Interviewer: Which surface of the target does this minibinder cover?

Designer: A largely helical face of a CdiI immunity protein domain-containing protein from Burkholderiales, along with the loops beside it. Aromatic and charged side chains lie there among exposed backbone groups. All structures and outcomes here are model predictions rather than experimental findings.

Interviewer: The target sequence is: MQVFPDYISKLNYYLHVMSDDGLDDFYINDLGCRAKLFDAMKADFDRFGAESQQRTLDAIEFILSSGDIEKYWRAVVPHEVPLDEVEDKPDYLRSLYEKLAGRAPSPRNFGSDVEIVYGRHSIDARR

The 67-residue starting binder is: RKYRRTESEHHRQIIDRLRDTVPLFDTPASLRVLYARALAIYELGSGELREAVEEVMEDIEERIRRL

Predicted structure:
Amino acid sequence: MQVFPDYISKLNYYLHVMSDDGLDDFYINDLGCRAKLFDAMKADFDRFGAESQQRTLDAIEFILSSGDIEKYWRAVVPHEVPLDEVEDKPDYLRSLYEKLAGRAPSPRNFGSDVEIVYGRHSIDARR
Amino acid sequence: RKYRRTESEHHRQIIDRLRDTVPLFDTPASLRVLYARALAIYELGSGELREAVEEVMEDIEERIRRL
């Protein structure tokens, strides 16, 4: 099974576009700020095709089930945006999944046959 | 701990992220949203940054034509 963490990172336009003055008033651990971020992420997620949506949800479930959330965290929140550190990373991902899918994630054993795929996608990977 | 970006660094980051995102958006309607985002940066930038945004905008138009 292939897992594509980069699909999560493509939902972060709201964070990338925010000016540094805007970021002075944005606190990722504040529930109001997070709700606005998650609303923007949901809007972009809804613009994905069905396969891209499924890849996004599978990646979140994988990271939650991996036992090593820190290893994949750079795909979740962009380090090049000057943000405070997320205080409860599992809760962030569970809450994001619930926002996107309308249901709680189901932690599952992905087994040892997982291939983690990063980087640019070929033009033929669009399906 | 926050740090501050120059305007040029910030715009370059946005352009790079738009470029990386184009392959994940697979309908003409969703690609038009990316186009509007790129156009907003195009109108703010000049010189080298404007050329980079034009390349992203052209990629989006080509992708729409293929769909």

How does a candidate with Arg4→Met and Arg37→Lys compare with that template?

Designer: Binder Arg4, in the opening loop, forms salt bridges with target Asp21 and Asp24. Arg37, on helix 2, rests against target Tyr13 and pairs with Asp44, close to Arg47. Predicted binding is far weaker, and no reliable pose emerges. Methionine has no charge and lysine has less reach, so either replacement could be responsible.

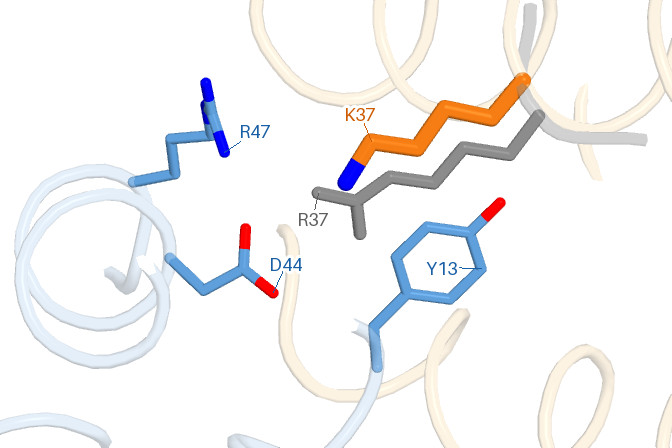
Arg37→Lys is laid onto the template's pose near target Tyr13, Asp44 and Arg47, with the old side chain gray, the new one orange and target residues blue. Only one of the repeated predictions is pictured each time, with dashes for its possible hydrogen bonds; the text counts only contacts that most of the models share.

Interviewer: What about His10→Gln with Asp26→Glu?

Designer: Binder His10, on helix 1, hydrogen-bonds to the target backbone at His16 and Met18, while loop residue Asp26 only grazes the target. The modelled interface improves, making this the template. Gln10 adds a bond to the backbone of target Val17, and Glu26 reaches target Gly49. Binder Leu24 gains a backbone bond to that glycine, and Ile14 meets target His16. A closer fit may explain the gain, though neither replacement is isolated.

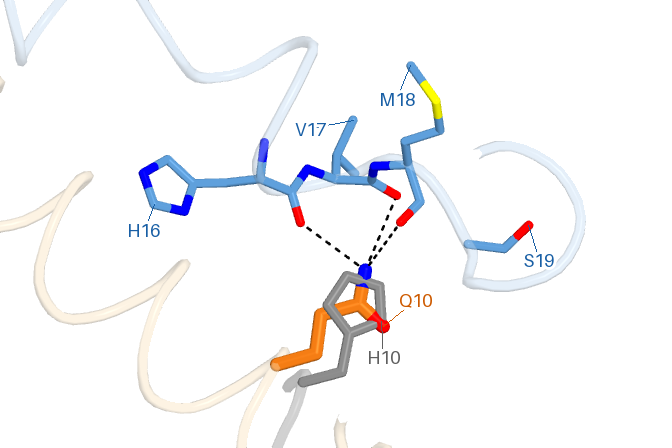
His10→Gln is shown with target His16, Val17 and Met18.

Interviewer: And Leu24→Ile with Arg37→Val?

Designer: Binder Leu24, ending helix 1, nestles among target Tyr7, Lys10, Phe48 and Ser52, while Arg37 holds target Tyr13 and Asp44. Predicted affinity falls steeply. The binder cannot be placed with confidence, but branching near the backbone may fit poorly, and valine probably cannot reach the aspartate.

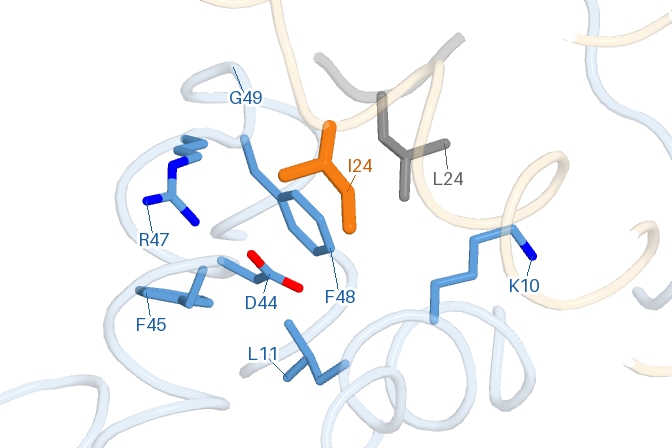
Leu24→Ile is overlaid on the template's pose beside target Lys10, Phe48 and Gly49.

Interviewer: How do Gln10→Ile and Leu24→Lys fare?

Designer: Binder Gln10 bonds to the target backbone from His16 to Met18, and Leu24 occupies the target's Tyr7 and Phe48 patch. The modelled interface deteriorates severely, leaving no dependable pose. Isoleucine's side chain cannot hydrogen-bond, and lysine would bring positive charge near target Lys10. Both plausibly hurt.

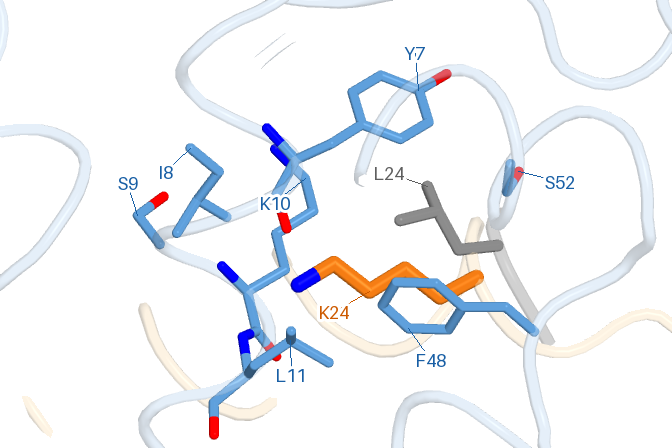
Leu24→Lys is placed on the template's pose among target Tyr7, Lys10, Phe48 and Ser52.

Interviewer: What happens with Glu26→Gln and Arg63→Gly?

Designer: Binder Glu26 leans on target Gly49, and Arg63, on helix 3, has no lasting target contact. Predicted binding is weaker. Gln26 still touches the same glycine, so contacts offer no explanation. A glycine within helix 3 might destabilize the binder's fold.

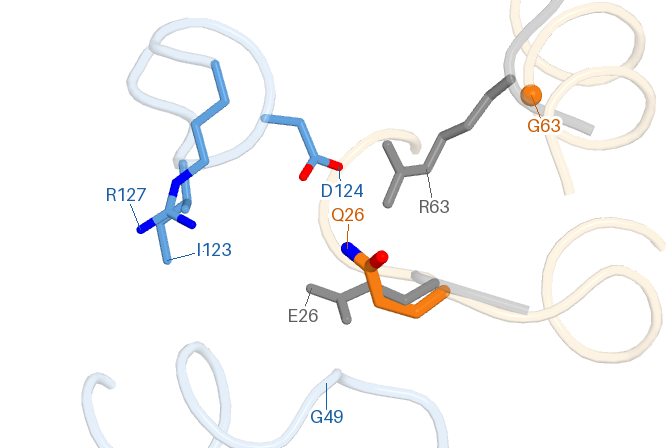
Glu26→Gln and Arg63→Gly appear with target Gly49, Ile123 and Asp124.

Interviewer: And Ile14→Ala with Glu26→Phe?

Designer: Binder Ile14, on helix 1, covers target His16 and Val17, while Glu26 meets target Gly49. Here predicted affinity falls. Phe26 contacts target Gly49 and Arg126 and makes a backbone bond with Arg47, but Ala14 scarcely reaches the target, and binder Gln10 and Leu24 lose hydrogen bonds. Lost bulk at position 14 may loosen the helix's fit.

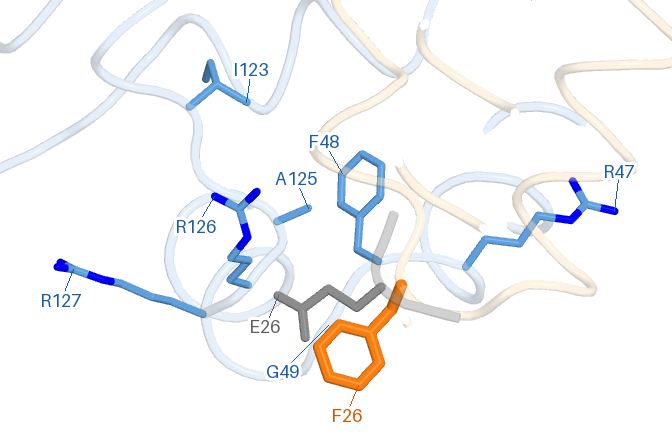
Glu26→Phe is drawn with target Arg47, Gly49 and Arg126.

Interviewer: What do Pro23→Tyr and Glu26→Leu do?

Designer: Binder Pro23, late in helix 1, touches target Ile123, and Glu26 touches target Gly49. Predicted binding is about the same, so the template stays. Tyr23 only brushes target Asp124. Leu26 keeps the glycine contact and adds a backbone bond to target Arg47. Elsewhere, binder Gln13 gains a hydrogen bond and Leu24 loses one, so the changes may cancel.

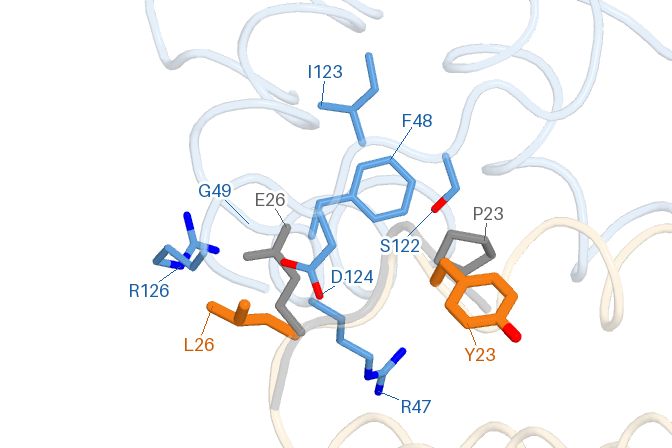
Glu26→Leu and Pro23→Tyr are shown with target Arg47, Gly49, Ile123 and Asp124.

Interviewer: How about Arg17→His with Glu26→Asp?

Designer: Binder Arg17, on helix 1, lies against target His16 and pairs with Glu80. Glu26 still meets target Gly49. Predicted affinity rises, and both replacements enter the template. His17 settles against target Lys10, Asn12, Tyr13 and His16, bonding to the backbone of Lys10 and Tyr13. Binder Thr21 also reaches that lysine, while Asp26 makes little contact. A compact ring seems to suit this helical surface, although its effect is not isolated.

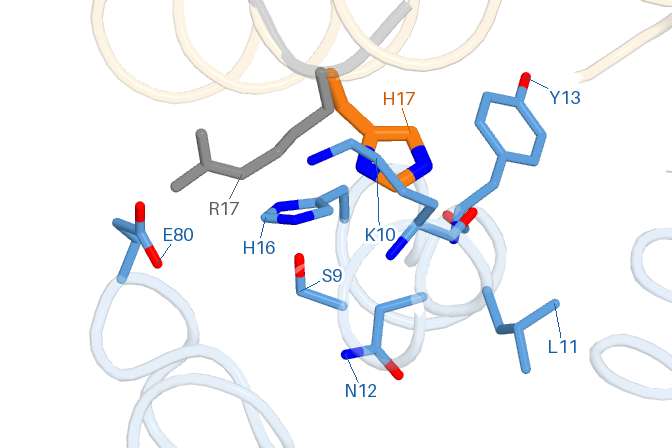
Arg17→His appears with target Lys10, Asn12, Tyr13, His16 and Glu80.

Interviewer: And Tyr3→His with Thr21→Asp?

Designer: Binder Tyr3, in the opening loop, rests on target Pro82 and bonds to the backbone of His79 and Glu80. Thr21, on helix 1, touches target Lys10. This candidate's predicted binding is much weaker. His3 loses those bonds and most of its contact, whereas Asp21 stays against the lysine. Binder Leu24 loses its backbone bond, though His17 and Asp26 gain hydrogen bonds. The shorter ring at position 3 may leave the loop poorly anchored.

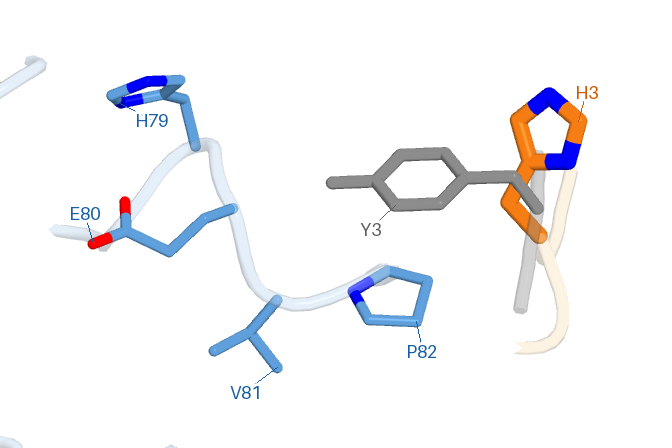
Tyr3→His is drawn beside target His79, Glu80 and Pro82.

Interviewer: What comes of His17→Ile and Asp26→Asn?

Designer: Binder His17 contacts the target helix between Lys10 and His16, and Asp26 skims target Arg47 through Gly49. Predicted affinity holds roughly level, and the template is kept. Ile17 retains most of the packing without the hydrogen bonds. Asn26 gains a backbone bond to target Arg47, and binder Asp20 pairs with target Lys10. Packing may suffice at position 17, or the new contacts may compensate.

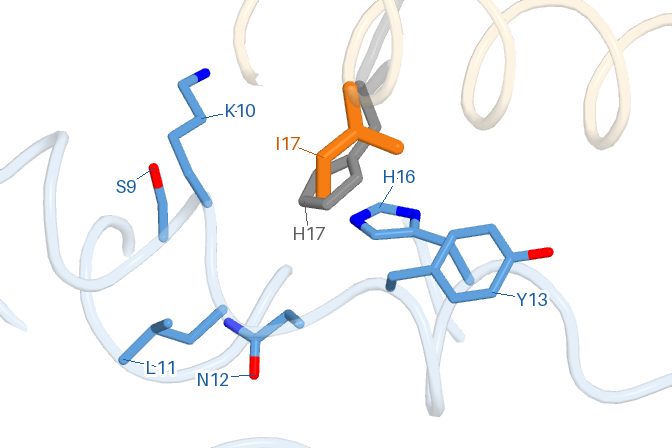
His17→Ile is shown against target Lys10, Asn12, Tyr13 and His16.

Interviewer: What about Leu18→Phe with Arg37→Gln?

Designer: Binder Leu18, on helix 1, and Arg37 both press on target Tyr13, with the arginine also pairing with Asp44. The modelled interface deteriorates sharply, and the binder's placement becomes uncertain. Phenylalanine may crowd the tyrosine, while glutamine may fail to engage the aspartate.

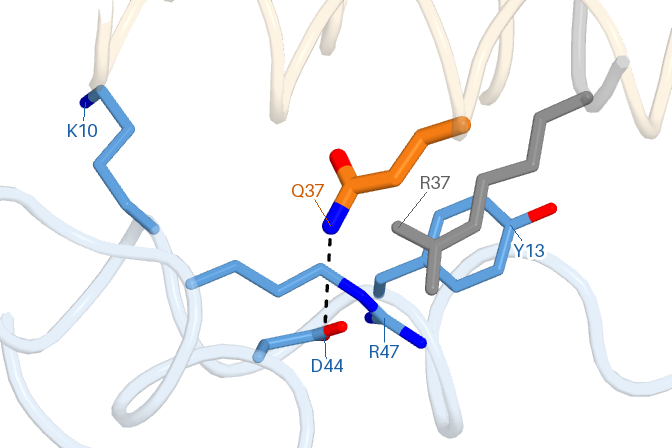
Arg37→Gln appears with target Tyr13, Asp44 and Arg47.

Interviewer: And Gln10→His with Gly45→Val?

Designer: In this template, binder Gln10 bonds to the target backbone at His16 and Met18, and loop residue Gly45 has no persistent target contact. Predicted binding is stronger, so this becomes the template. His10 makes the same bonds, Val45 finds no steady partner, and binder Ile14 loses contact with target His16. Those contacts don't explain the gain. Valine might stiffen its loop.

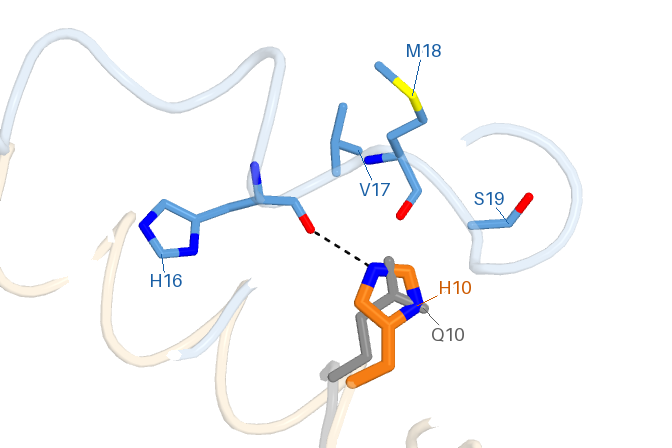
Gln10→His is drawn with target His16, Val17 and Met18.

Interviewer: How do Arg1→Lys and Arg37→Met compare?

Designer: Binder Arg1 pairs with target Asp24, lies on Pro82 and bonds through its backbone to Asp84. Arg37 spans target Tyr13 and Asp44. With these replacements, predicted affinity falls. Lys1 hardly engages, Met37 keeps only the tyrosine, and binder Phe25 also loses target Asp44. Reduced contact at either acidic site could account for it.

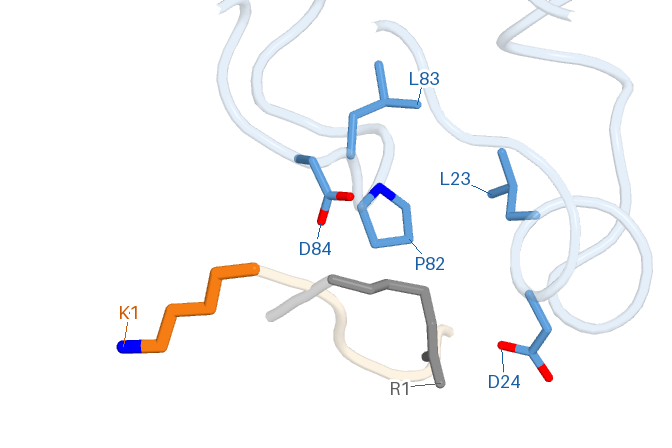
Arg1→Lys is shown near target Asp24, Pro82 and Asp84.

Interviewer: What happens with Leu24→Phe and Arg37→Trp?

Designer: Binder Leu24 now touches target Tyr7, Lys10, Phe48 and Ile123 and bonds to Gly49, while Arg37 holds target Tyr13 and Asp44. The modelled interface is about as good, and the template stands. Phe24 shifts onto target Asp6, Tyr7 and Lys10. Trp37 covers both of the arginine's partners, suggesting that broad packing can stand in for the salt bridge.

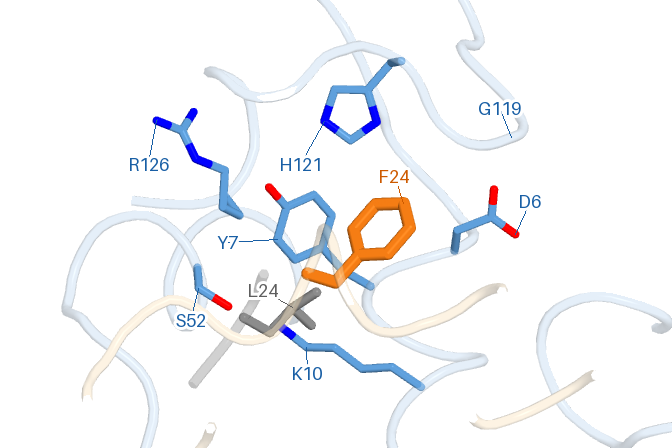
Leu24→Phe appears among target Asp6, Tyr7 and Lys10.

Interviewer: And Val33→Ala with Arg37→Pro?

Designer: Both sit on binder helix 2, Val33 against target Arg47, and Arg37 against target Tyr13 and Asp44. The modelled interface deteriorates. Ala33 has no steady contact, and Pro37 retains just the tyrosine. The smaller side chains probably cover too little, and proline may distort the helix.

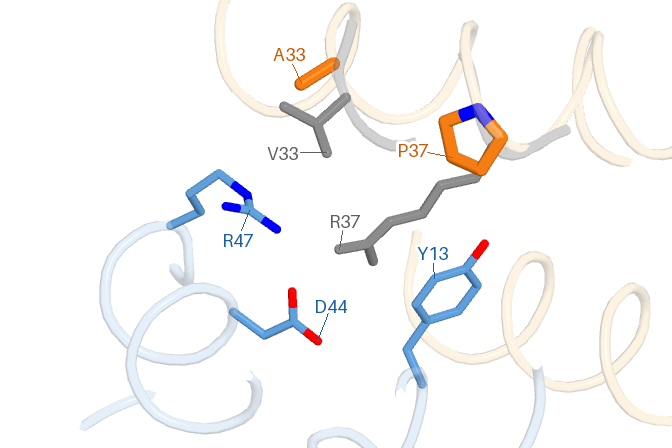
Arg37→Pro and Val33→Ala are drawn with target Tyr13, Asp44 and Arg47.

Interviewer: What about Tyr3→Val with His17→Ser?

Designer: Binder Tyr3 grips the target loop at His79, Glu80 and Pro82, and His17 covers target Lys10, Asn12, Tyr13 and His16. Predicted binding comes out weaker. Val3 merely grazes the proline, and Ser17 keeps only target His16. Both lose packing, which new hydrogen bonds elsewhere apparently cannot repay.

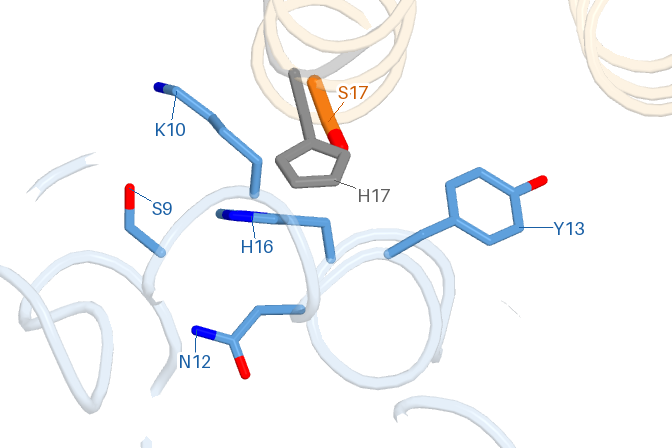
His17→Ser is shown beside target Lys10, Asn12, Tyr13 and His16.

Interviewer: How do Asp20→Asn and Leu24→Phe fare?

Designer: Binder Asp20, on helix 1, touches target Lys10, and Leu24 fills the target patch around Tyr7 and Phe48. There is little change in predicted affinity, and neither replacement is kept. Asn20 preserves its contact. Phe24 stays in the patch without the backbone bond and reaches target Arg126, which also engages binder Pro23 and Asp26. The site appears to tolerate a larger hydrophobic group.

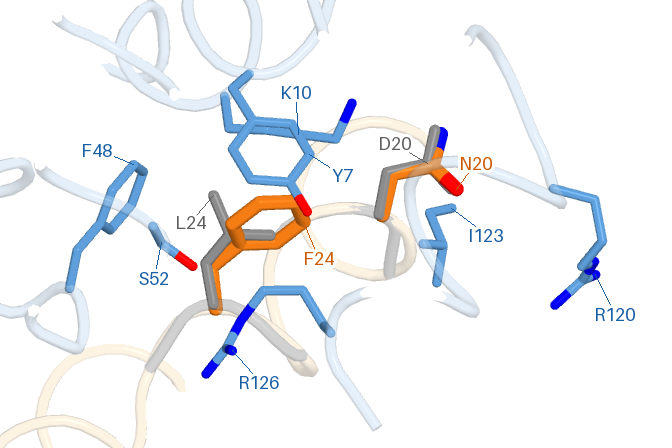
Leu24→Phe and Asp20→Asn appear with target Tyr7, Lys10, Phe48 and Arg126.

Interviewer: And His17→Phe with Phe25→Tyr?

Designer: Binder His17 lies along the target helix, bonding to Tyr13's backbone, and loop residue Phe25 meets target Asp44, Arg47 and Phe48. Predicted binding is essentially unchanged, leaving the template in place. Phe17 keeps the packing without the bond, and Tyr25 loses only the aspartate. Shape seems to matter more than hydrogen bonding at position 17.

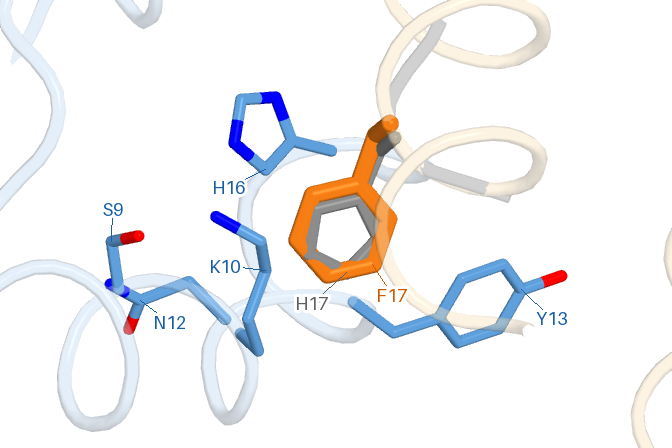
His17→Phe is drawn against target Lys10, Asn12, Tyr13 and His16.

Interviewer: Which candidate is best overall?

Designer: The template established by Gln10→His and Gly45→Val: RKYRRTESEHHRQIIDHLRDTVPLFDTPASLRVLYARALAIYELVSGELREAVEEVMEDIEERIRRL

Its predicted binding is far stronger than the start's, and its interface is modelled with confidence. Positions 10 and 26 return to their starting residues, so the only net replacements are Arg17→His and Gly45→Val.

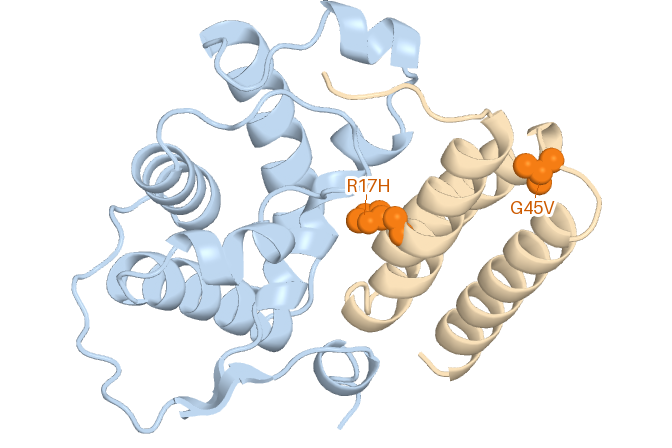
The whole complex shows the target in pale blue and the binder in pale orange, with the side chains from Arg17→His and Gly45→Val as orange spheres.

Interviewer: What does this target want from a binder?

Designer: The predictions favor an opening loop with arginines at 1, 4 and 5 facing target Asp20, Asp21 and Asp24, and tyrosine at 3 against target Pro82. Along helix 1, they favor a hydrogen-bonding side chain at 10, aliphatic bulk at 14 and 18, and a residue at 17 that covers the target helix: histidine, with isoleucine or phenylalanine tolerated. Leucine or phenylalanine suits 24, an aromatic ring suits 25, and 26 appears permissive. On helix 2, they favor valine at 33 and arginine or tryptophan at 37, spanning target Tyr13 and Asp44. Valine at 45 may help indirectly.

They disfavor smaller side chains at 3, 14 and 33, serine at 17, isoleucine or lysine at 24, loss of the opening arginines, and new glycine or proline within helices. Because the replacements come in pairs, each preference for a single position remains an inference.